Scientist: What does this antibody Fv cover on its target, a bacterial KTSC domain-containing protein?

Colleague: A patch of strands and loops. Much of it is small residues, glycine, alanine and serine, which leave backbone within reach. Around them lie tyrosines, a few greasy side chains, some charged residues and a proline-containing loop. No laboratory measurements enter here: the structures and the effects on binding are all computational predictions.

Scientist: Here are the sequences, each chain numbered sequentially from its first residue.

Target: MARKVVAQYAVFHNIGGTSSIIFYYEGGGADSVSDIPYGEAQHIIDLLRNEKPMSYDHSQKRLSTYTPEPVGEGE

Starting antibody, our first template: VH: EVKLEESGGGLVQPGGSMKLSCAASGFTISEHAVDWVRQSPEKGLEWVAEILPSLAPNAIHYAESVKGRFTVSRDDSKSSVYLQMNSLRAEDTGIYYCSGGNLDYWGQGTLVTVSA VL: QVVLTQSPGIMSASPGEKVTITCSASSSVKYMYWFQQKPGTSPKLWIYSTSNLESGVPARFRGSGSGTSYSLTISRMEAEDAATYYCQQGTLNTITFGGGTKLEIK

A model of the two together, with the target as the first chain:
Amino acid sequence: MARKVVAQYAVFHNIGGTSSIIFYYEGGGADSVSDIPYGEAQHIIDLLRNEKPMSYDHSQKRLSTYTPEPVGEGE
Amino acid sequence: EVKLEESGGGLVQPGGSMKLSCAASGFTISEHAVDWVRQSPEKGLEWVAEILPSLAPNAIHYAESVKGRFTVSRDDSKSSVYLQMNSLRAEDTGIYYCSGGNLDYWGQGTLVTVSA
Amino acid sequence: QVVLTQSPGIMSASPGEKVTITCSASSSVKYMYWFQQKPGTSPKLWIYSTSNLESGVPARFRGSGSGTSYSLTISRMEAEDAATYYCQQGTLNTITFGGGTKLEIK
Repeated sequence: MARKVVAQYAVFHNIGGTSSIIFYYEGGGADSVSDIPYGEAQHIIDLLRNEKPMSYDHSQKRLSTYTPEPVGEGE
Repeated sequence: EVKLEESGGGLVQPGGSMKLSCAASGFTISEHAVDWVRQSPEKGLEWVAEILPSLAPNAIHYAESVKGRFTVSRDDSKSSVYLQMNSLRAEDTGIYYCSGGNLDYWGQGTLVTVSA
Repeated sequence: QVVLTQSPGIMSASPGEKVTITCSASSSVKYMYWFQQKPGTSPKLWIYSTSNLESGVPARFRGSGSGTSYSLTISRMEAEDAATYYCQQGTLNTITFGGGTKLEIK
């Protein structure tokens, strides 16, 4: 699976349990990850809030600050 | 190994109905967006509809050309997505693909022919 | 709705020739995606997020562009590159494709 730039995300936390996150991509589409321990979810959310842009590879379940750059993006 | 397999295509008269199926394996469809994309010689690839992961509110989107006539549904227990097509028109003729992982995986397609 | 216009619609190239296929958007988009399709097969994601090659795509391919103007370039045409190429963009609720460019080998 290709790494996709994350445009938006949503967090679902079951109180007393685990979290799930939906990654919505630039270019359309989305993937979700479920059953995330709350501490790991907190780390993921911290990255998403403080690092932009982020990319996500669902096949590896890898979130990364390494993001493919379009020419002229990021000014 | 991810596999997507479309089925249910065939010949149908204008105004008729048809239901397509997309069976997935190696691919947890509840975690992924699944798209229907059709192809004809005249228009090439044309996006038809998308269903987002099960957790997403407002989970289903349609191309304007099919809105009100086509309905997408999902059965996660059968690892399947469906496209119900009603009020079919000649311009709906084409190969229908299901695609997953934000257009990353594609089935082989099923042919729909709408002809009098 | 964003309209994607590909140019040319059909082209031929000799082996070793540089090939450029363009995709113009009716309004600005952040990222462009490219698909390769050979007759009798399904489309394959080829270039994602404008400039990244999908796994297994030869290094002679390059994607570039921003705003309303995007391109796919093959530095040296090979026979196996003959195919139809589609550009694609999308938003949260709408996905659109270009009309396709059929690339033939001379």

Scientist: Step one pairs two light-chain mutations, Q89L and L92Y. In the template, light-chain Q89 only grazes the target's G27, while light-chain L92 rests against the target's Y24. What happens?

Colleague: The modelled interface neither improves nor deteriorates, so the template stays. Light-chain L89 still just grazes G27, and light-chain Y92 still sits against Y24. The likely reason is that both replacements keep the contacts they inherit.

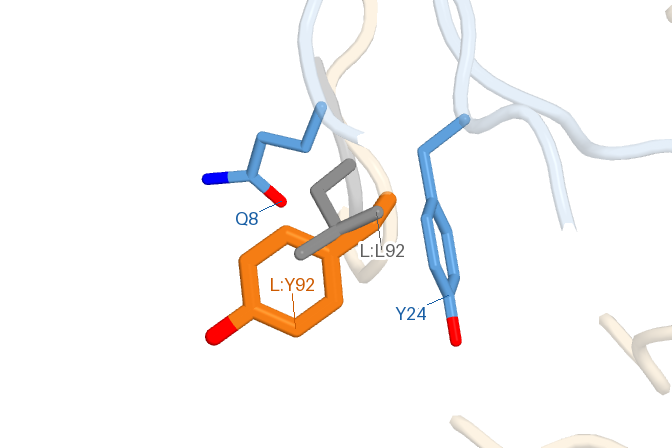
Light-chain L92Y beside the target's Q8 and Y24, with the old side chain gray, the new one orange and the target blue. Throughout, dashed lines are the polar contacts of just the one model drawn; the text goes by what most predictions agree on, which may be fewer bonds.

Scientist: Step two is heavy-chain F27Y. The phenylalanine has no lasting contact with the target. Does the mutation matter?

Colleague: It is predicted to leave the complex about as stable as before, and the template is unchanged. Heavy-chain Y27 makes no lasting contact either, so there is probably little at the interface for it to alter.

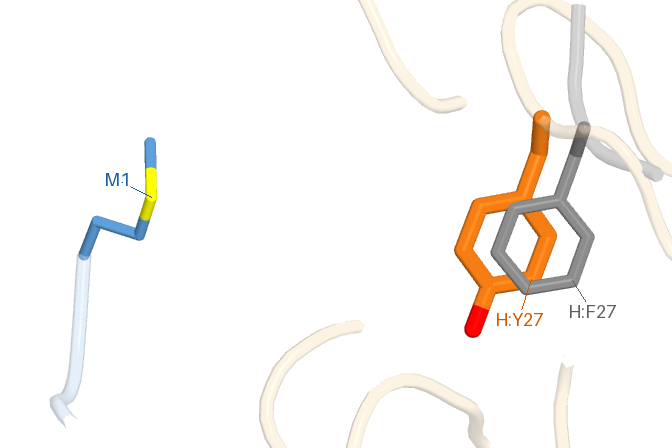
Heavy-chain F27Y, with the target's M1.

Scientist: Step three joins heavy-chain L55F to light-chain G90P. Heavy-chain L55 packs against the target's I22, and light-chain G90 shares a backbone-to-backbone H-bond with the target's G27.

Colleague: The pair is predicted to destabilize the complex strongly, and the template stays. The model places neither new residue reliably, so contacts can't explain the loss. Proline has no backbone N–H to offer, which may hurt at light-chain position 90, but the two effects can't be separated.

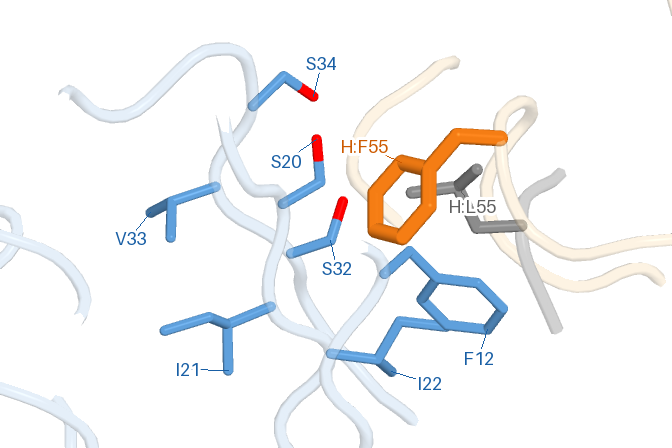
Heavy-chain L55F near the target's F12, S20, I22 and S32.

Scientist: Step four combines heavy-chain Y105R with light-chain G90D. Heavy-chain Y105 leans on the target's M1, and light-chain G90 still has its backbone H-bond with G27.

Colleague: The modelled interface deteriorates, and neither mutation is kept. Again, neither new side chain has a placement to trust, so the cause stays open, as does each mutation's share.

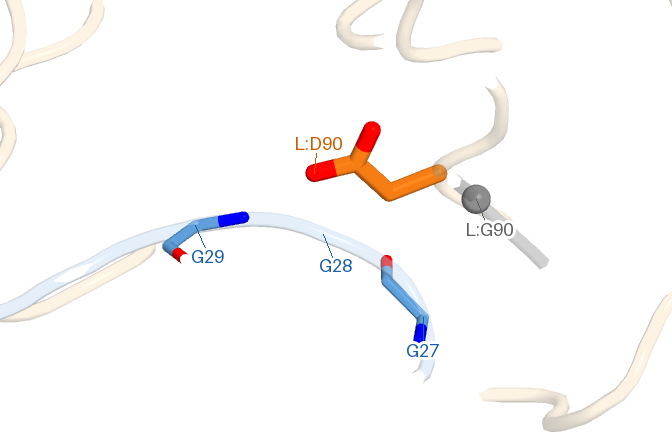
Light-chain G90D near the target's G27, G28 and G29.

Scientist: Step five is heavy-chain E31Y. That glutamate H-bonds to the target's H58 and packs on it, while its backbone pairs with the backbone of the target's S32.

Colleague: No real change is predicted, and the template stands. Heavy-chain Y31 gives up H58 but keeps the backbone pairing with S32, adds another backbone H-bond to S32, and packs against S34. The new contacts plausibly offset the lost ones.

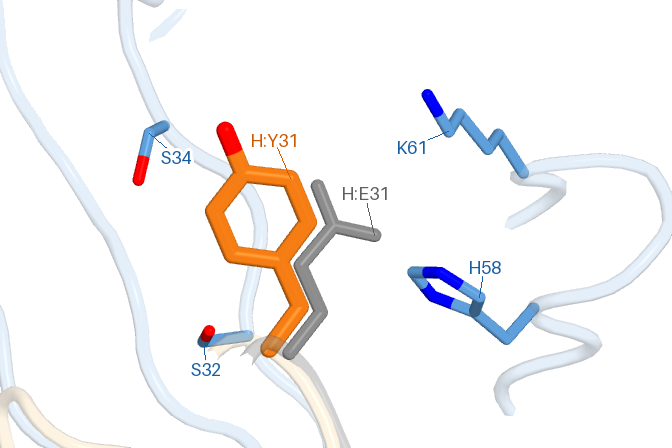
Heavy-chain E31Y near the target's S32, S34, H58 and K61.

Scientist: Step six is light-chain Y31H. The tyrosine packs against the target's V5 and E26.

Colleague: The complex is predicted to be about equally stable, so the template holds. Light-chain H31 loses V5 but stays against E26 and H-bonds to it. That polar contact may make up for the smaller ring.

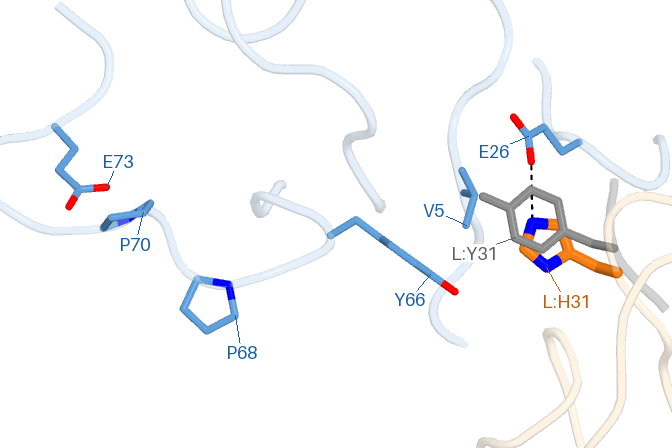
Light-chain Y31H near the target's V5, E26, Y66 and P68.

Scientist: Step seven is light-chain K30R. The lysine forms a salt bridge with the target's E26 and packs on it.

Colleague: The prediction is level once more, and the template remains. Light-chain R30 keeps both the salt bridge and the packing, as expected when one positive side chain replaces another opposite an acid.

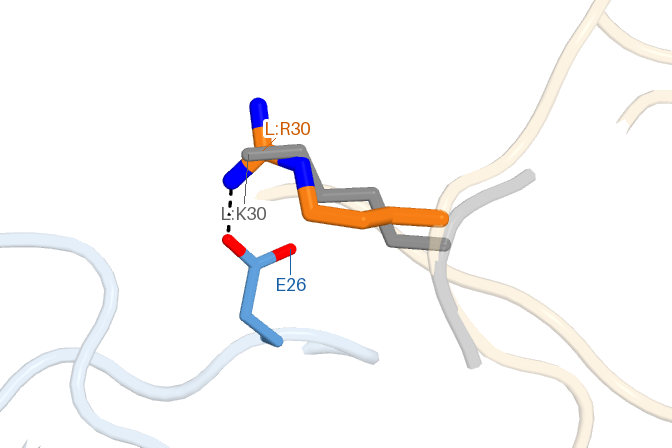
Light-chain K30R beside the target's E26.

Scientist: Step eight is heavy-chain L52Y. The leucine makes only glancing contact with the target's Y24, G29 and A30.

Colleague: This mutation is predicted to stabilize the complex, and it enters the template. Heavy-chain Y52 packs properly on Y24 and A30. A larger, aromatic side chain probably covers more of this surface than leucine does.

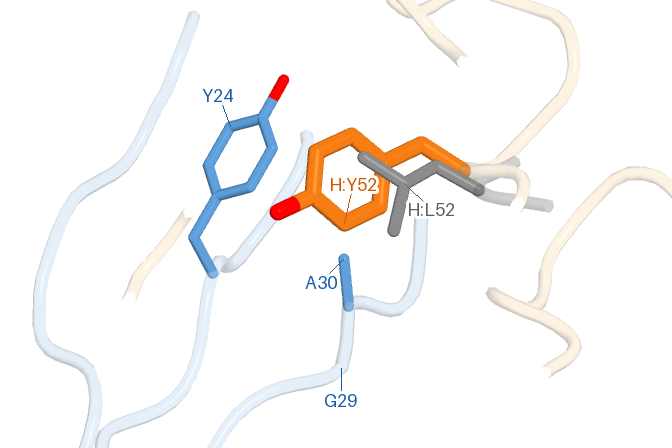
Heavy-chain L52Y near the target's Y24, G29 and A30.

Scientist: Step nine puts heavy-chain A33T together with light-chain G90Q. Heavy-chain A33 sits on the target's G29 and A30 and shares a backbone-to-backbone H-bond with A30. Light-chain G90 has its backbone H-bond with G27.

Colleague: The modelled interface improves, and both mutations join the template. Heavy-chain T33 keeps the backbone pairing, and its side chain adds an H-bond to A30's backbone. Light-chain Q90 trades its H-bond for packing on G27 and G28. The antibody also shifts on the target, losing the salt bridge from heavy-chain D104 to K4 and gaining one from heavy-chain E31 to K61. The gain belongs to the pair.

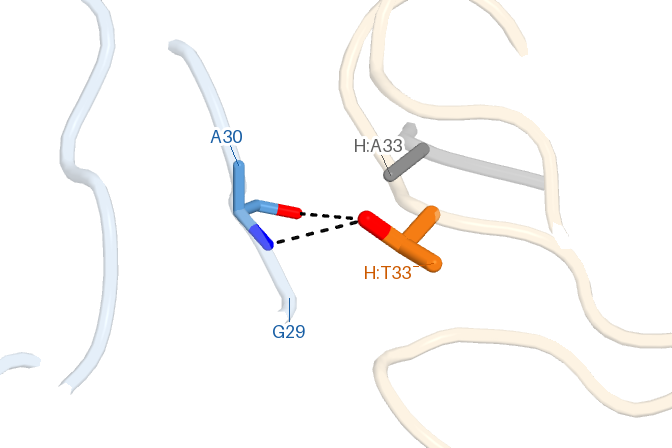
Heavy-chain A33T near the target's G29 and A30.

Scientist: Step ten brings two light-chain mutations, Y48L and N52F. Light-chain Y48 packs on the target's M1 and A2 and H-bonds to M1's backbone; light-chain N52 touches P68.

Colleague: Together they are predicted to stabilize the complex, and the template takes both. Light-chain L48 keeps only A2, whereas light-chain F52 spreads over R3, Y66, T67 and P68. The broad contact of a large aromatic ring may outweigh what is lost at M1, though nothing tests the two apart.

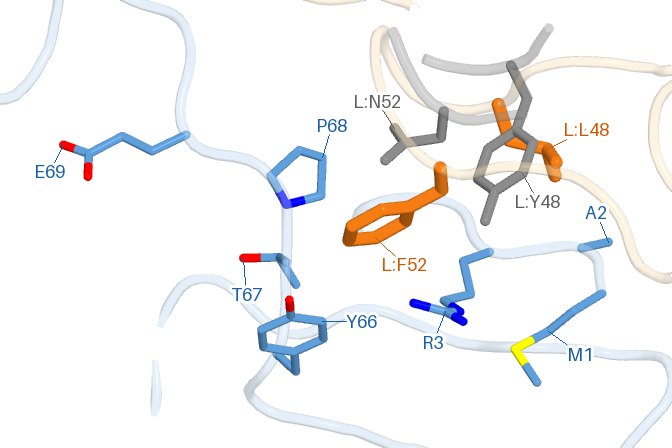
Light-chain Y48L and N52F near the target's M1, A2, R3, Y66, T67 and P68.

Scientist: Step eleven is heavy-chain T33V, at a position already changed. Heavy-chain T33 H-bonds to A30's backbone through both its own backbone and its side chain.

Colleague: The mutation is predicted to destabilize the complex severely, so threonine stays. Heavy-chain V33 packs on G29 and A30, but both H-bonds are gone. Valine is close to threonine in size but has no hydroxyl, so the lost polar contact is the likely reason.

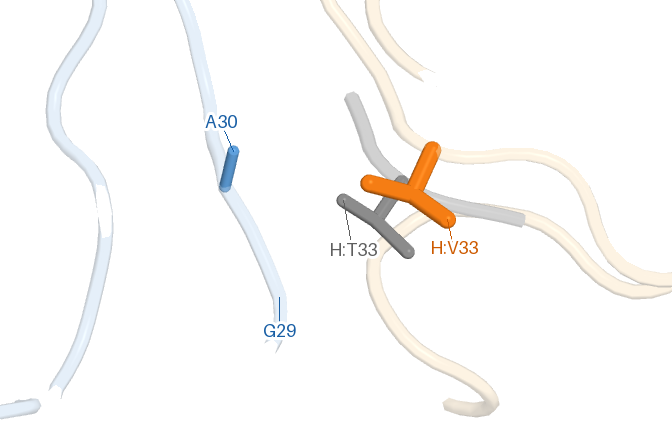
Heavy-chain T33V near the target's G29 and A30.

Scientist: Step twelve tries heavy-chain T33M with heavy-chain Y105V. Heavy-chain T33 holds the same two H-bonds, and heavy-chain Y105 now packs on the target's H58.

Colleague: The modelled interface deteriorates sharply, and the template is untouched. Heavy-chain M33 packs on G29 without either H-bond, and heavy-chain V105 has no lasting contact. Methionine, like valine, can't replace the hydroxyl, which fits the previous step, but the share due to Y105V is unknown.

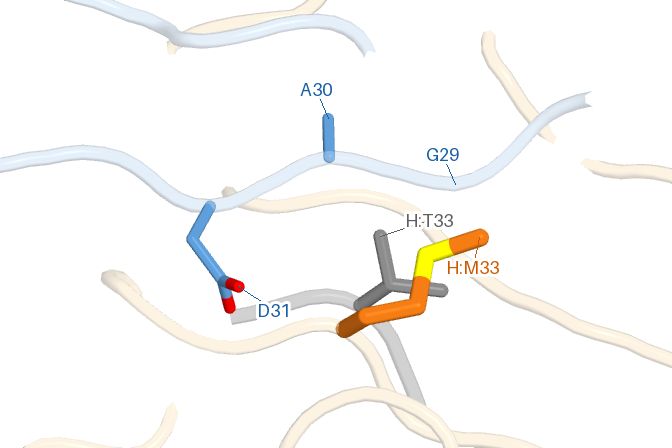
Heavy-chain T33M near the target's G29, A30 and D31.

Scientist: Step thirteen pairs heavy-chain P53R with light-chain S55P. Heavy-chain P53 packs on the target's A30, D31 and S32; light-chain S55 just brushes M1.

Colleague: A large loss of stability is predicted, and neither is kept. Heavy-chain R53 finds only glancing contacts, and neighbouring heavy-chain L55 loses I22. Light-chain P55 does pack on M1. A long, charged side chain seems a poor substitute for compact proline here, though the mutations came as a pair.

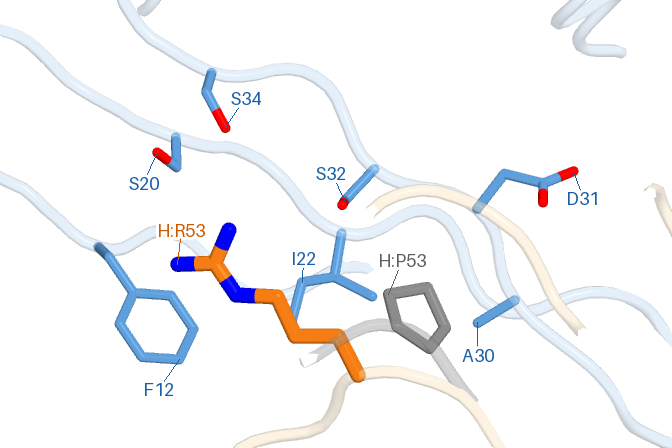
Heavy-chain P53R near the target's I22, A30, D31 and S32.

Scientist: Step fourteen joins heavy-chain E31D to light-chain E54A. Heavy-chain E31 pairs with S32 through its backbone, packs on S32 and H-bonds to S34. Light-chain E54 packs on M1 and H-bonds to its backbone.

Colleague: The pair is predicted to be neutral, so the template carries on as it was. Heavy-chain D31 keeps those contacts and adds a side-chain H-bond to S32, perhaps because it keeps the acidic group. Light-chain A54 hardly meets M1.

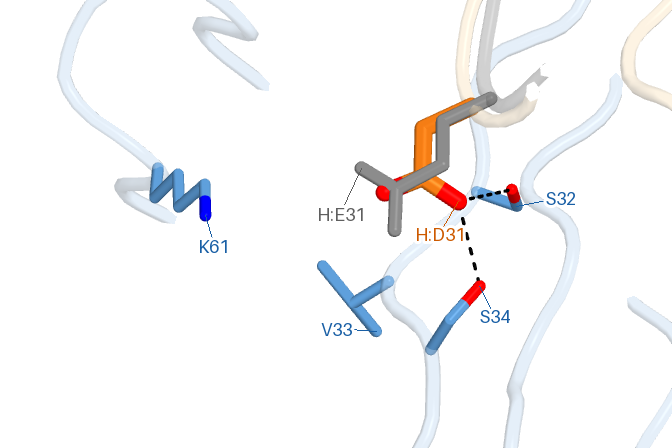
Heavy-chain E31D near the target's S32, V33, S34 and K61.

Scientist: Step fifteen is heavy-chain Y105N, alone this time. The tyrosine packs on H58.

Colleague: It is predicted to destabilize the complex, and tyrosine remains. Heavy-chain N105 has no lasting contact, and neighbouring heavy-chain D104 loses H58 too. The smaller, polar side chain probably can't replace the aromatic packing.

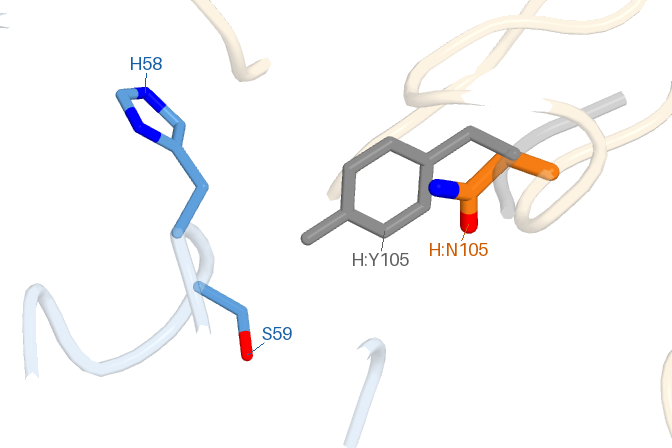
Heavy-chain Y105N near the target's H58 and S59.

Scientist: Step sixteen returns to heavy-chain L55F, now with light-chain Y31M. Heavy-chain L55 packs on I22; light-chain Y31 packs on V5, E26 and P68.

Colleague: The modelled interface deteriorates greatly, and both are dropped. Heavy-chain F55 actually touches more, namely F12, S20 and I22, so its own contacts don't explain the result. Light-chain M31 only skims V5, and light-chain F52 loses T67 and P68. That may contribute, but the pair can't be untangled.

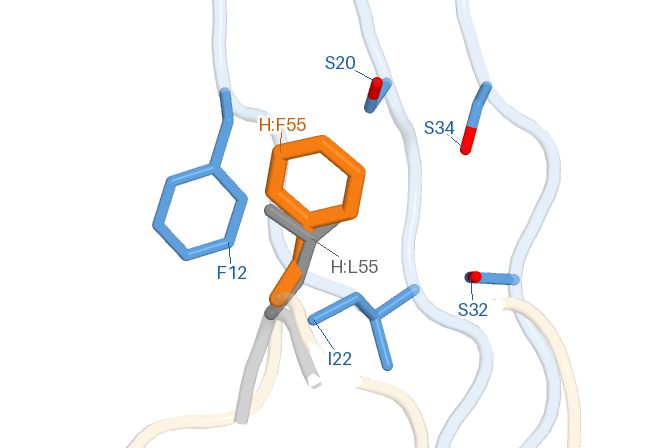
Heavy-chain L55F near the target's F12, S20, I22, S32 and S34.

Scientist: So which design finishes best?

Colleague: The template from step ten, carrying heavy-chain A33T and L52Y and light-chain Y48L, N52F and G90Q. It is predicted to be far more stable in complex than the start.

Final antibody: VH: EVKLEESGGGLVQPGGSMKLSCAASGFTISEHTVDWVRQSPEKGLEWVAEIYPSLAPNAIHYAESVKGRFTVSRDDSKSSVYLQMNSLRAEDTGIYYCSGGNLDYWGQGTLVTVSA VL: QVVLTQSPGIMSASPGEKVTITCSASSSVKYMYWFQQKPGTSPKLWILSTSFLESGVPARFRGSGSGTSYSLTISRMEAEDAATYYCQQQTLNTITFGGGTKLEIK

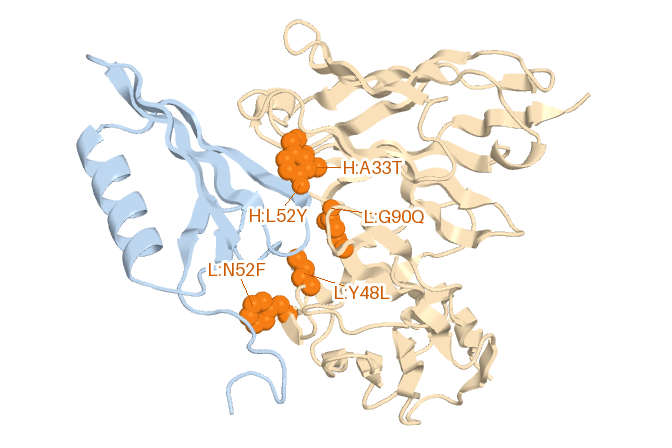
The whole final complex, target pale blue and antibody pale orange, with the side chains that differ from the start as orange spheres.

Scientist: What does this target want from a binder?

Colleague: The predictions favor these choices. Over the target's G29 and A30, use threonine at heavy-chain position 33: valine alone costs a lot, so a similar shape without the hydroxyl isn't enough. Beside it, put tyrosine at heavy-chain 52, against Y24 and A30. Keep tyrosine at heavy-chain 105 to pack on H58; asparagine alone is worse.

Keep compact proline at heavy-chain 53 and leucine at heavy-chain 55. Arginine and phenylalanine there appear only in pairs that do badly, so that advice is less certain. On the light chain, a positive side chain at 30 suits E26, and an aromatic at 52 suits the surface from R3 to P68, though its benefit is tested only alongside Y48L. At light-chain 90, glutamine appears in a better pair, proline and aspartate in worse ones.

Some positions are forgiving: heavy-chain 31 accepts tyrosine, and light-chain 31 accepts histidine. Above all, avoid giving up H-bonds to the exposed backbone for purely greasy contact, and don't assume that a bigger side chain with more contacts is better.